Interviewer: The target is an HpcH/HpaI aldolase/citrate lyase family protein from Pseudomonas: MQLSECGEPLWLIIETAIGAATLSLLSATPGVERLCFGSIDMAVDLALEEGTQGGQSMLNTLRAGVMLHSKLNGLEPPLDGVYPAIADVSGLAALVKNSHGIGFGGVLCIHPSQISVIHESLAPALEEVDWARRVREAPLNQPGAFKMDGRMIDAPVLARADRIISLASLSHTSQR

The starting minibinder is: MEKLLKRYEELKKEGYKVVMFVNDDGSLNLFAYKDNNFIKSFIYYDGKLYEYDPNGDLIRIYE

Modelled complex:
């Protein structure tokens, strides 16, 4: 990607040890809108064994750094990199759930067939949707922080409920 | 979604380098580049396809 002074989006891919070590500089660079995490090239650069718990823990540590520096500099939430095994639906779903759980804002695709897998992986479980709807309806009848199902419901929990409902609406809007 | 996938194939045939991604809000995005210059983008969201110029200004909505 190249730097832009005219409002064109500039995205930087963090895919090397040097990139990770200089996140504070890269994320503060004028014109940068978003960071991407290049896990494949990162694993090569660091000689990680991705199939091991240690390799995955290292990649997630680096993802956390990308997320933190994106937030600190007001960038868009970062994108996770492509999943090259196009036929591996369960692996892609696991990547998407992991990235979302770390706070990443999306995932790059290498093939259109990955889109439905990503959408389904982002869809909340029906139990979570039911919970979120009950939480959202409850504030109309109760003051600020309140208790439901043995748990305190406050502003952060309400925000989580709203996000769940938003994701569920996108998953079910085009039944036809 | 069918409209966006058709756009993806058309862009590839026209010689664009296409970056495709899904944001966590469920939107599907295409960024189209030619000669390393960002030329246009498309967003599919809530059943509609939106087209933007390189400055981010909305050009067209396809319903």
């Amino acid at each position: 990607m190249q730097l832009s002074e005219c409002g064109e989006p500039l995205w930087l891919i963090i895919e090397t040890a040097i990139g990770a070590a200089t996140l504070s500089l890269l994320s503060a660079t004028p014109g940068v809108e978003r960071l991407c995490f290049g896990s494949i090239d990162m694993a090569v650069d660091l000689a990680l064994e991705e199939g091991t718990q240690g390799g995955q823990s290292m990649l997630n540590t680096l993802r956390a750094g990308v997320m933190l520096h994106s937030k600190l500099n007001g960038l868009e939430p970062p994108l996770d990199g492509v999943y090259p095994a196009i036929a591996d639906v369960s692996g892609l779903a696991a990547l998407v759930k992991n990235s979302h759980g770390i706070g990443f804002g999306g995932v790059l695709c290498i093939h259109p067939s990955q889109i439905s897998v990503i959408h389904e992986s982002l869809a909340p479980a029906l139990e979570e949707v039911d919970w979120a709807r009950r939480v959202r309806e409850a504030p109309l009848n109760q003051p600020g922080a309140f208790k439901m199902d043995g748990r305190m419901i406050d502003a952060p929990v309400l925000a989580r409920a709203d996000r769940i409902i938003s994701l569920a609406s996108l998953s079910h809007t085009s039944q036809r | 979604m069918e409209k966006l996938l058709k756009r993806y194939e058309e862009l590839k045939k026209e010689g664009y380098k296409v970056v495709m991604f899904v944001n966590d809000d469920g939107s599907l995005n295409l960024f189209a580049y030619k000669d390393n210059n960002f030329i246009k983008s498309f967003i599919y969201y809530d059943g509609k396809l939106y087209e933007y110029d390189p400055n981010g200004d909305l050009i067209r909505i396809y319903e």

Designer: All structures and effects on binding here are computational predictions, presumably reasonable but not measured.

Interviewer: What does L28K/Y45H/P54L do to the binder?

Designer: It ranks lower than the start, which remains our reference, the best design so far. Neither version settles into a reliable position on the target, so contacts cannot explain the difference.

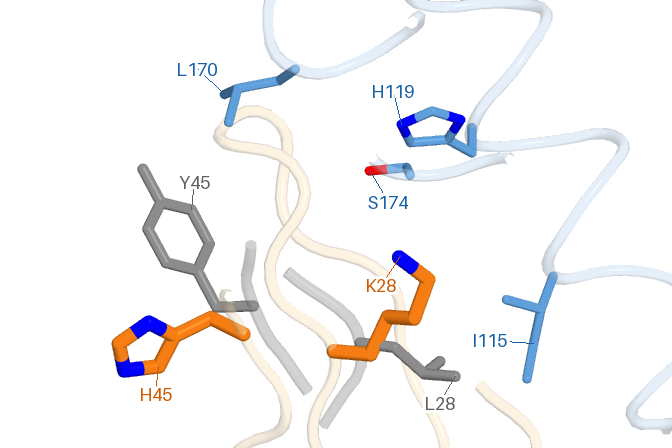
L28K and Y45H near target I115, H119, L170 and S174, with old side chains gray, new ones orange and target residues blue. Throughout, dashed lines are the polar contacts of just the one model drawn; the text goes by what most predictions agree on, which may be fewer bonds.

Interviewer: And G26M, in the binder's second strand?

Designer: That mutation is predicted to boost binding and becomes the reference. The binder now has a defined placement. M26 lies against target H119, L122, A123, L170 and S171, and its backbone hydrogen-bonds to H119. Glycine has no side chain to offer, so methionine probably supplies an anchor on this partly hydrophobic, largely helical patch.

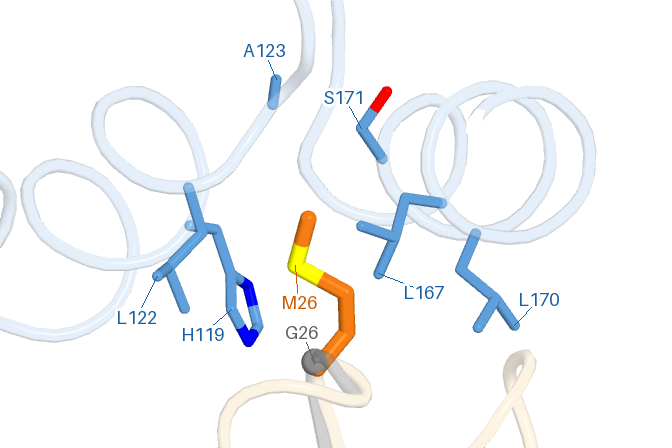
G26M with target H119, L122, A123, L170 and S171.

Interviewer: The next step is N23F/D24F/F38H. How does it fare?

Designer: The calculation disfavors it. Binder F24 spreads over target V96, H100, F104, L122 and their neighbors, but cannot keep aspartate's salt bridge to R163. F23 rests against target R34 where asparagine made a hydrogen bond, and H38 leaves target G7 and E8. The binder shifts, and its M26 loses part of its hold. These losses may outweigh the added packing, though no single mutation can be blamed.

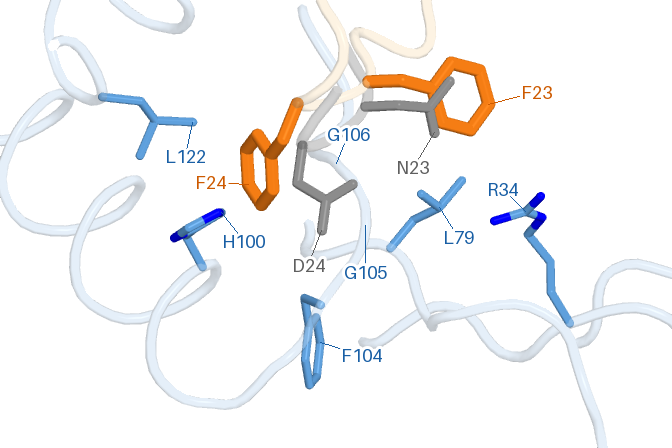
N23F and D24F with target R34, L79, H100, F104 and L122.

Interviewer: What about Y50H, in the fourth strand?

Designer: It is expected to reduce affinity. Binder Y50 leans on target L3, whereas histidine finds no lasting partner. The smaller, more polar ring is presumably a poorer match for leucine.

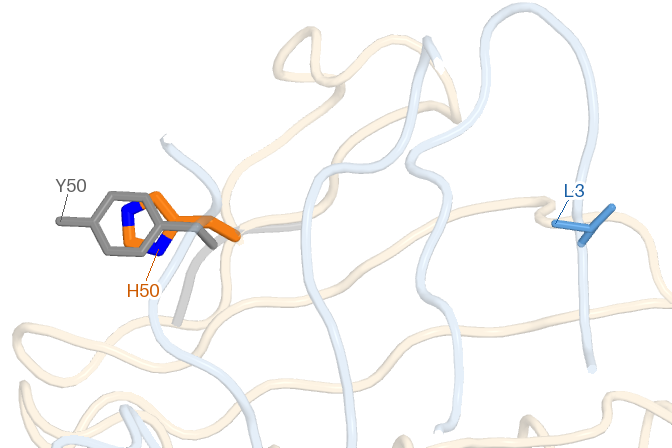
Y50H beside target L3.

Interviewer: Suppose the first strand takes V22Y?

Designer: The design ranks lower. Both residues pair their backbone with target V107 and touch I118. Tyrosine also reaches I115, L122 and H119, hydrogen-bonding to the last, but binder M26 loses H119 and S171. The large ring seems to compete with the methionine anchor, so its extra contacts come at a price.

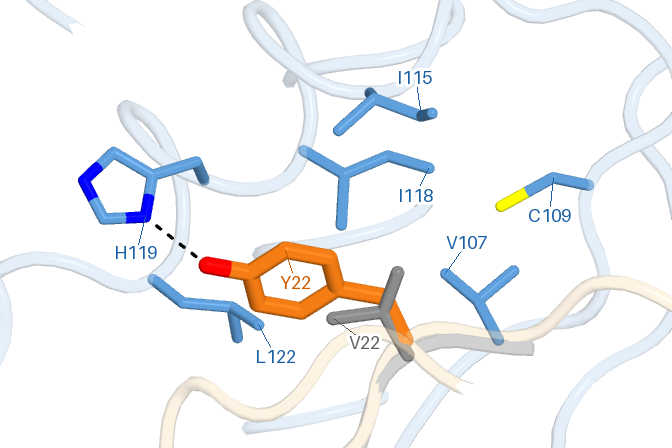
V22Y among target V107, I115, I118, H119 and L122.

Interviewer: And V22L/N23Q/L58H?

Designer: Predicted binding is greatly diminished, and the model can no longer place the binder reliably. In the reference, binder V22 pairs with target V107, N23 hydrogen-bonds to R34, and L58 only grazes S4. Disturbing the pairing strand is a plausible cause, but this step cannot separate the mutations.

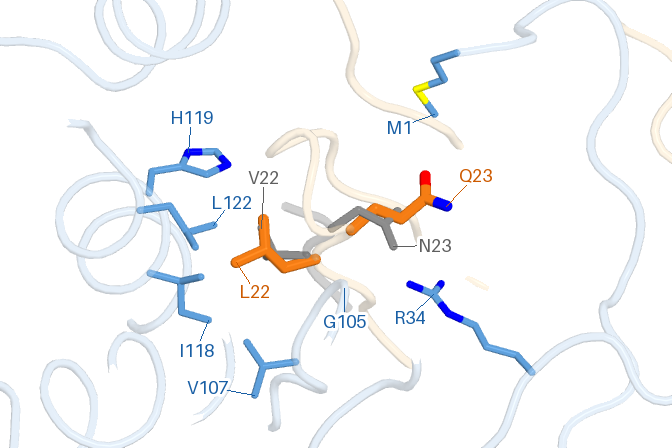
V22L and N23Q, laid onto the earlier design's pose, near target R34, V107, I118 and H119.

Interviewer: How does L5E/F21Y/D25E compare?

Designer: It ranks far lower, with no dependable binding position. Binder F21 had been sitting against target W11, L79 and L108, while L5 skimmed P112 and D25 skimmed L167 and L170. Putting a charge beside the proline might be costly, but the contacts do not identify a culprit.

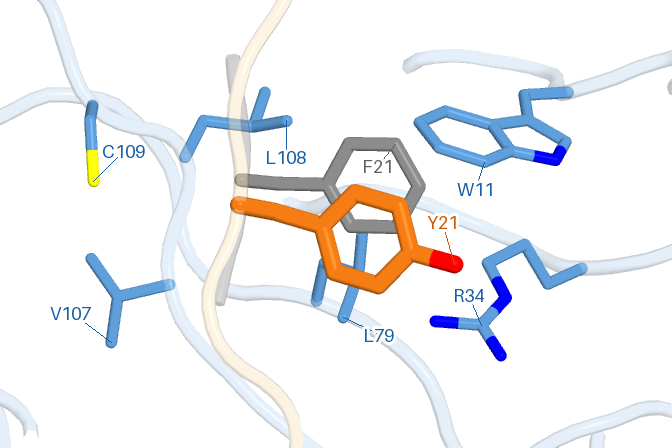
F21Y with target W11, R34, L79 and L108.

Interviewer: What happens with F21V/N23Q/G56F?

Designer: The calculation disfavors this set. Binder V21 keeps the same partners with a smaller side chain, and Q23 still hydrogen-bonds to target R34. In a loop, however, F56 trades glycine's backbone pairing with target C6 for contact with E8 and P9. The binder moves and its M26 loses L122, A123 and the bond to H119, which may account for the drop.

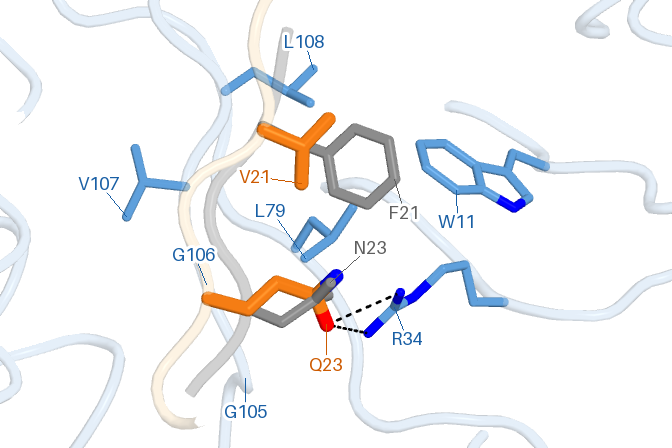
F21V and N23Q with target W11, R34, L79 and L108.

Interviewer: And Y52K, in the fourth strand?

Designer: The ranking is essentially unchanged, so the reference stays. Binder Y52 hydrogen-bonds to the backbone of target L3 and touches E5 and C6, and lysine maintains none of this. Apparently those contacts near the target's N-terminus contribute little.

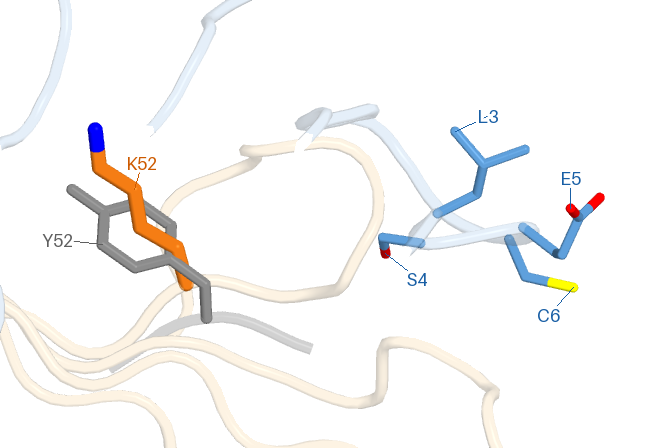
Y52K near target L3, S4, E5 and C6.

Interviewer: Does F38V, in the third strand, matter?

Designer: Predicted affinity hardly moves, and the mutation is not kept. Binder F38 lies against target G7 and E8, while valine only brushes C6 and G7. The ring looks dispensable at this edge of the interface.

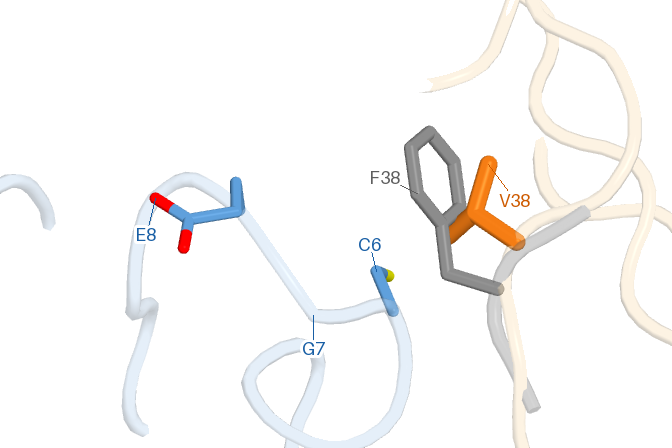
F38V beside target C6, G7 and E8.

Interviewer: What comes of M20L/L28V/F31K?

Designer: This step is expected to enhance affinity greatly, and it becomes the reference. Binder L20 preserves the backbone pairing with target C109 and the contact with P112, while exchanging H111 for I115. V28 stays on I115 with less bulk. K31 lets go of target P9 but remains against W11, whose ring can suit lysine's long chain. Leucine and valine may fit together better around I115, although the contact changes are modest for such a gain and no mutation is isolated.

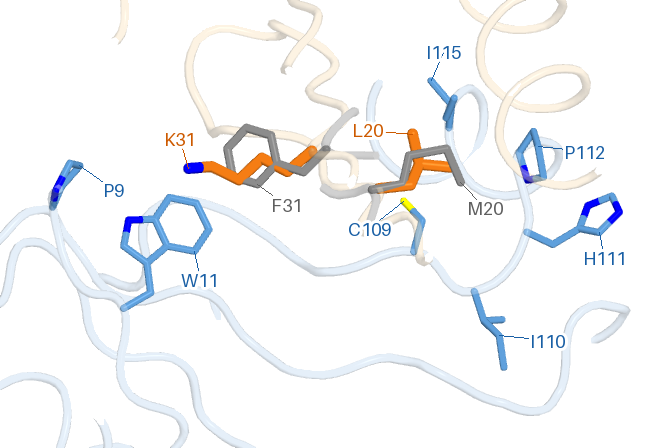
M20L and F31K with target P9, W11, C109, P112 and I115.

Interviewer: On that background, what about F21Y/N23E/D24Y?

Designer: It is favored by the calculation, and all three mutations carry forward. Binder E23 turns a hydrogen bond with target R34 into a salt bridge. Y24 keeps the backbone pairing with G105, settles among V96, H100, F104, V107 and L122, and hydrogen-bonds to S99 and the backbone of G106. Tyrosine offers both a ring and a hydroxyl, which probably suits that mixed pocket. Y21 retains target W11, L79 and L108, so it is tolerated here despite appearing in an earlier losing set. The credit belongs to the group.

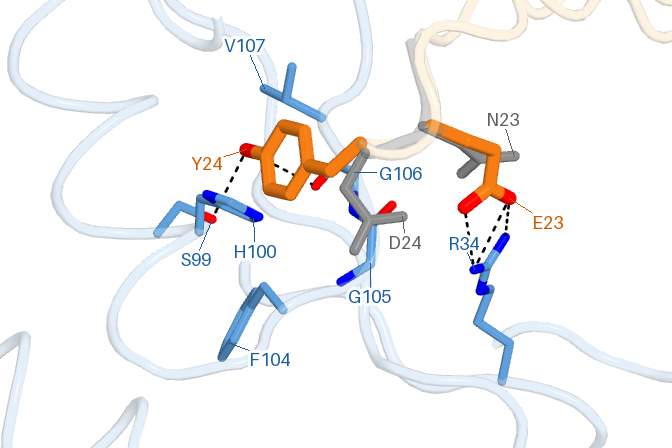
N23E and D24Y with target R34, S99, H100, F104, G105 and G106.

Interviewer: And V22A?

Designer: It is predicted to diminish binding. Alanine still pairs with target V107 and touches I118, but loses I115 and meets H119. Binder M26 meanwhile gives up S171 and its backbone bond to H119. Since tyrosine also ranks lower here, valine's intermediate size and preference for strands seem to fit best.

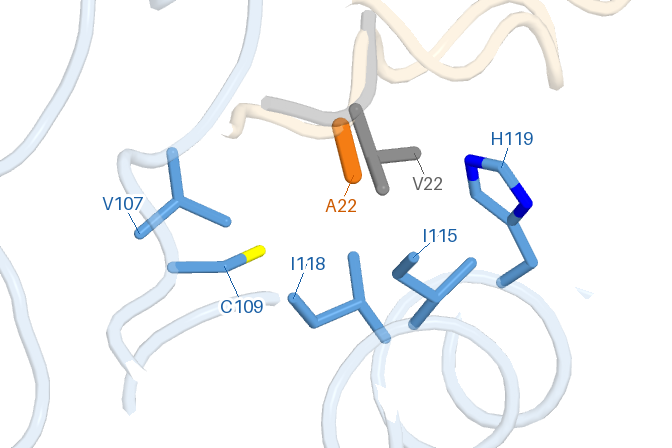
V22A with target V107, I115, I118 and H119.

Interviewer: What does V28W do in the second strand?

Designer: The design ranks much lower. Tryptophan keeps valine's contact with target I115 and adds packing and a hydrogen bond to H119. Yet binder M26 loses L122, L170 and its own bond to H119. As with V22Y, a bulky ring beside that histidine appears to dislodge the anchor.

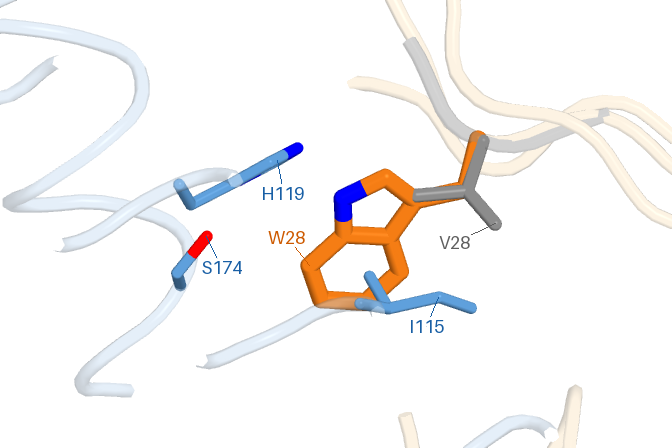
V28W near target I115, H119 and S174.

Interviewer: How about L5T, in the binder's helix?

Designer: The calculation has no real preference, so the reference keeps leucine. Both side chains touch target P112. Binder Y8 gains a hydrogen bond to the backbone of target I110, without evident benefit.

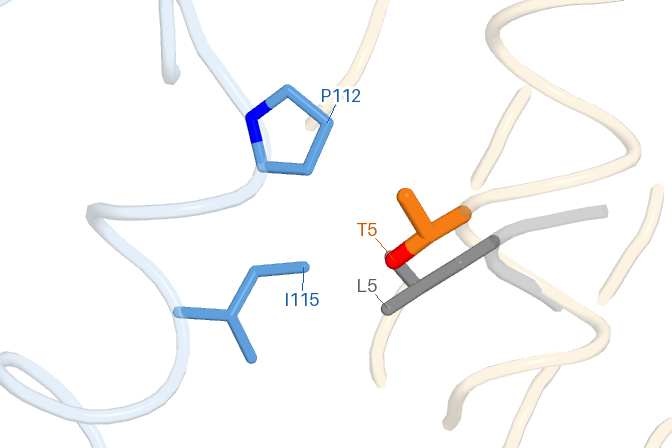
L5T beside target P112 and I115.

Interviewer: And D25E/M26H/G47I?

Designer: It ranks about level and is not adopted. Binder D25 only skirts target L170, whereas the longer E25 makes a salt bridge to R163, hydrogen-bonds to H100 and touches L167. H26, however, surrenders methionine's contacts except for a faint one with L170, and binder Y45 and D46 lose that leucine too. Position 47 stays marginal. The polar gains may offset the lost packing.

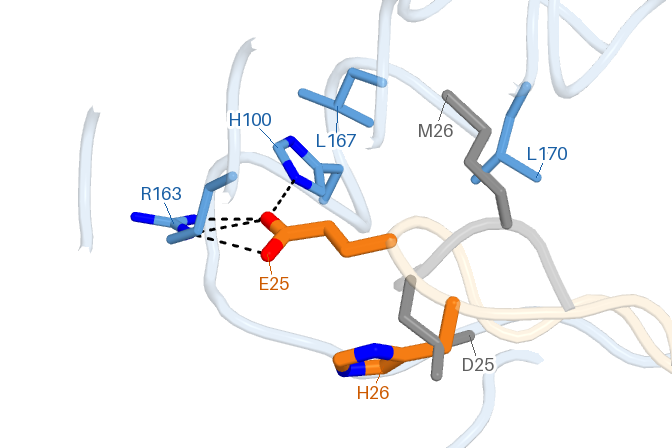
D25E and M26H with target H100, R163, L167 and L170, the old binder laid onto the new pose.

Interviewer: Which design is best overall?

Designer: The one carrying M20L/F21Y/N23E/D24Y/G26M/L28V/F31K, which ranks far higher than the start and has a confidently predicted interface: MEKLLKRYEELKKEGYKVVLYVEYDMSVNLKAYKDNNFIKSFIYYDGKLYEYDPNGDLIRIYE

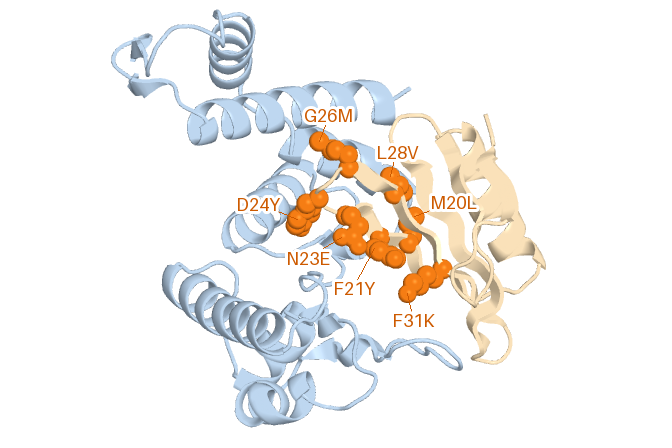
The whole final complex, with the target pale blue, the binder pale orange and side chains that differ from the start as orange spheres.

Interviewer: So what does this target want from a binder?

Designer: The predictions favor a strand and adjoining loop whose backbone, at binder positions 20, 22 and 24, pairs with target C109, V107 and G105. Along that stretch, the best design has leucine at 20 against target P112 and I115, an aromatic at 21 against W11, L79 and L108, and valine at 22 against I115 and I118. An acid at 23 meets target R34, and tyrosine at 24 occupies the pocket by S99 and F104. Lysine at 31 rests on target W11. Apart from V22, these choices are supported only in combination.

The clearest single gain is methionine at binder position 26, reaching target H119, L122 and L170. The calculation favors leaving it room, with a compact hydrophobic residue at 28. It disfavors large rings at 22 or 28, alanine at 22, and histidine in place of Y50. Binder positions 5, 38 and 52 tolerate the single mutations tried. An added contact near target H119 is not predicted to help when it displaces the anchor already there.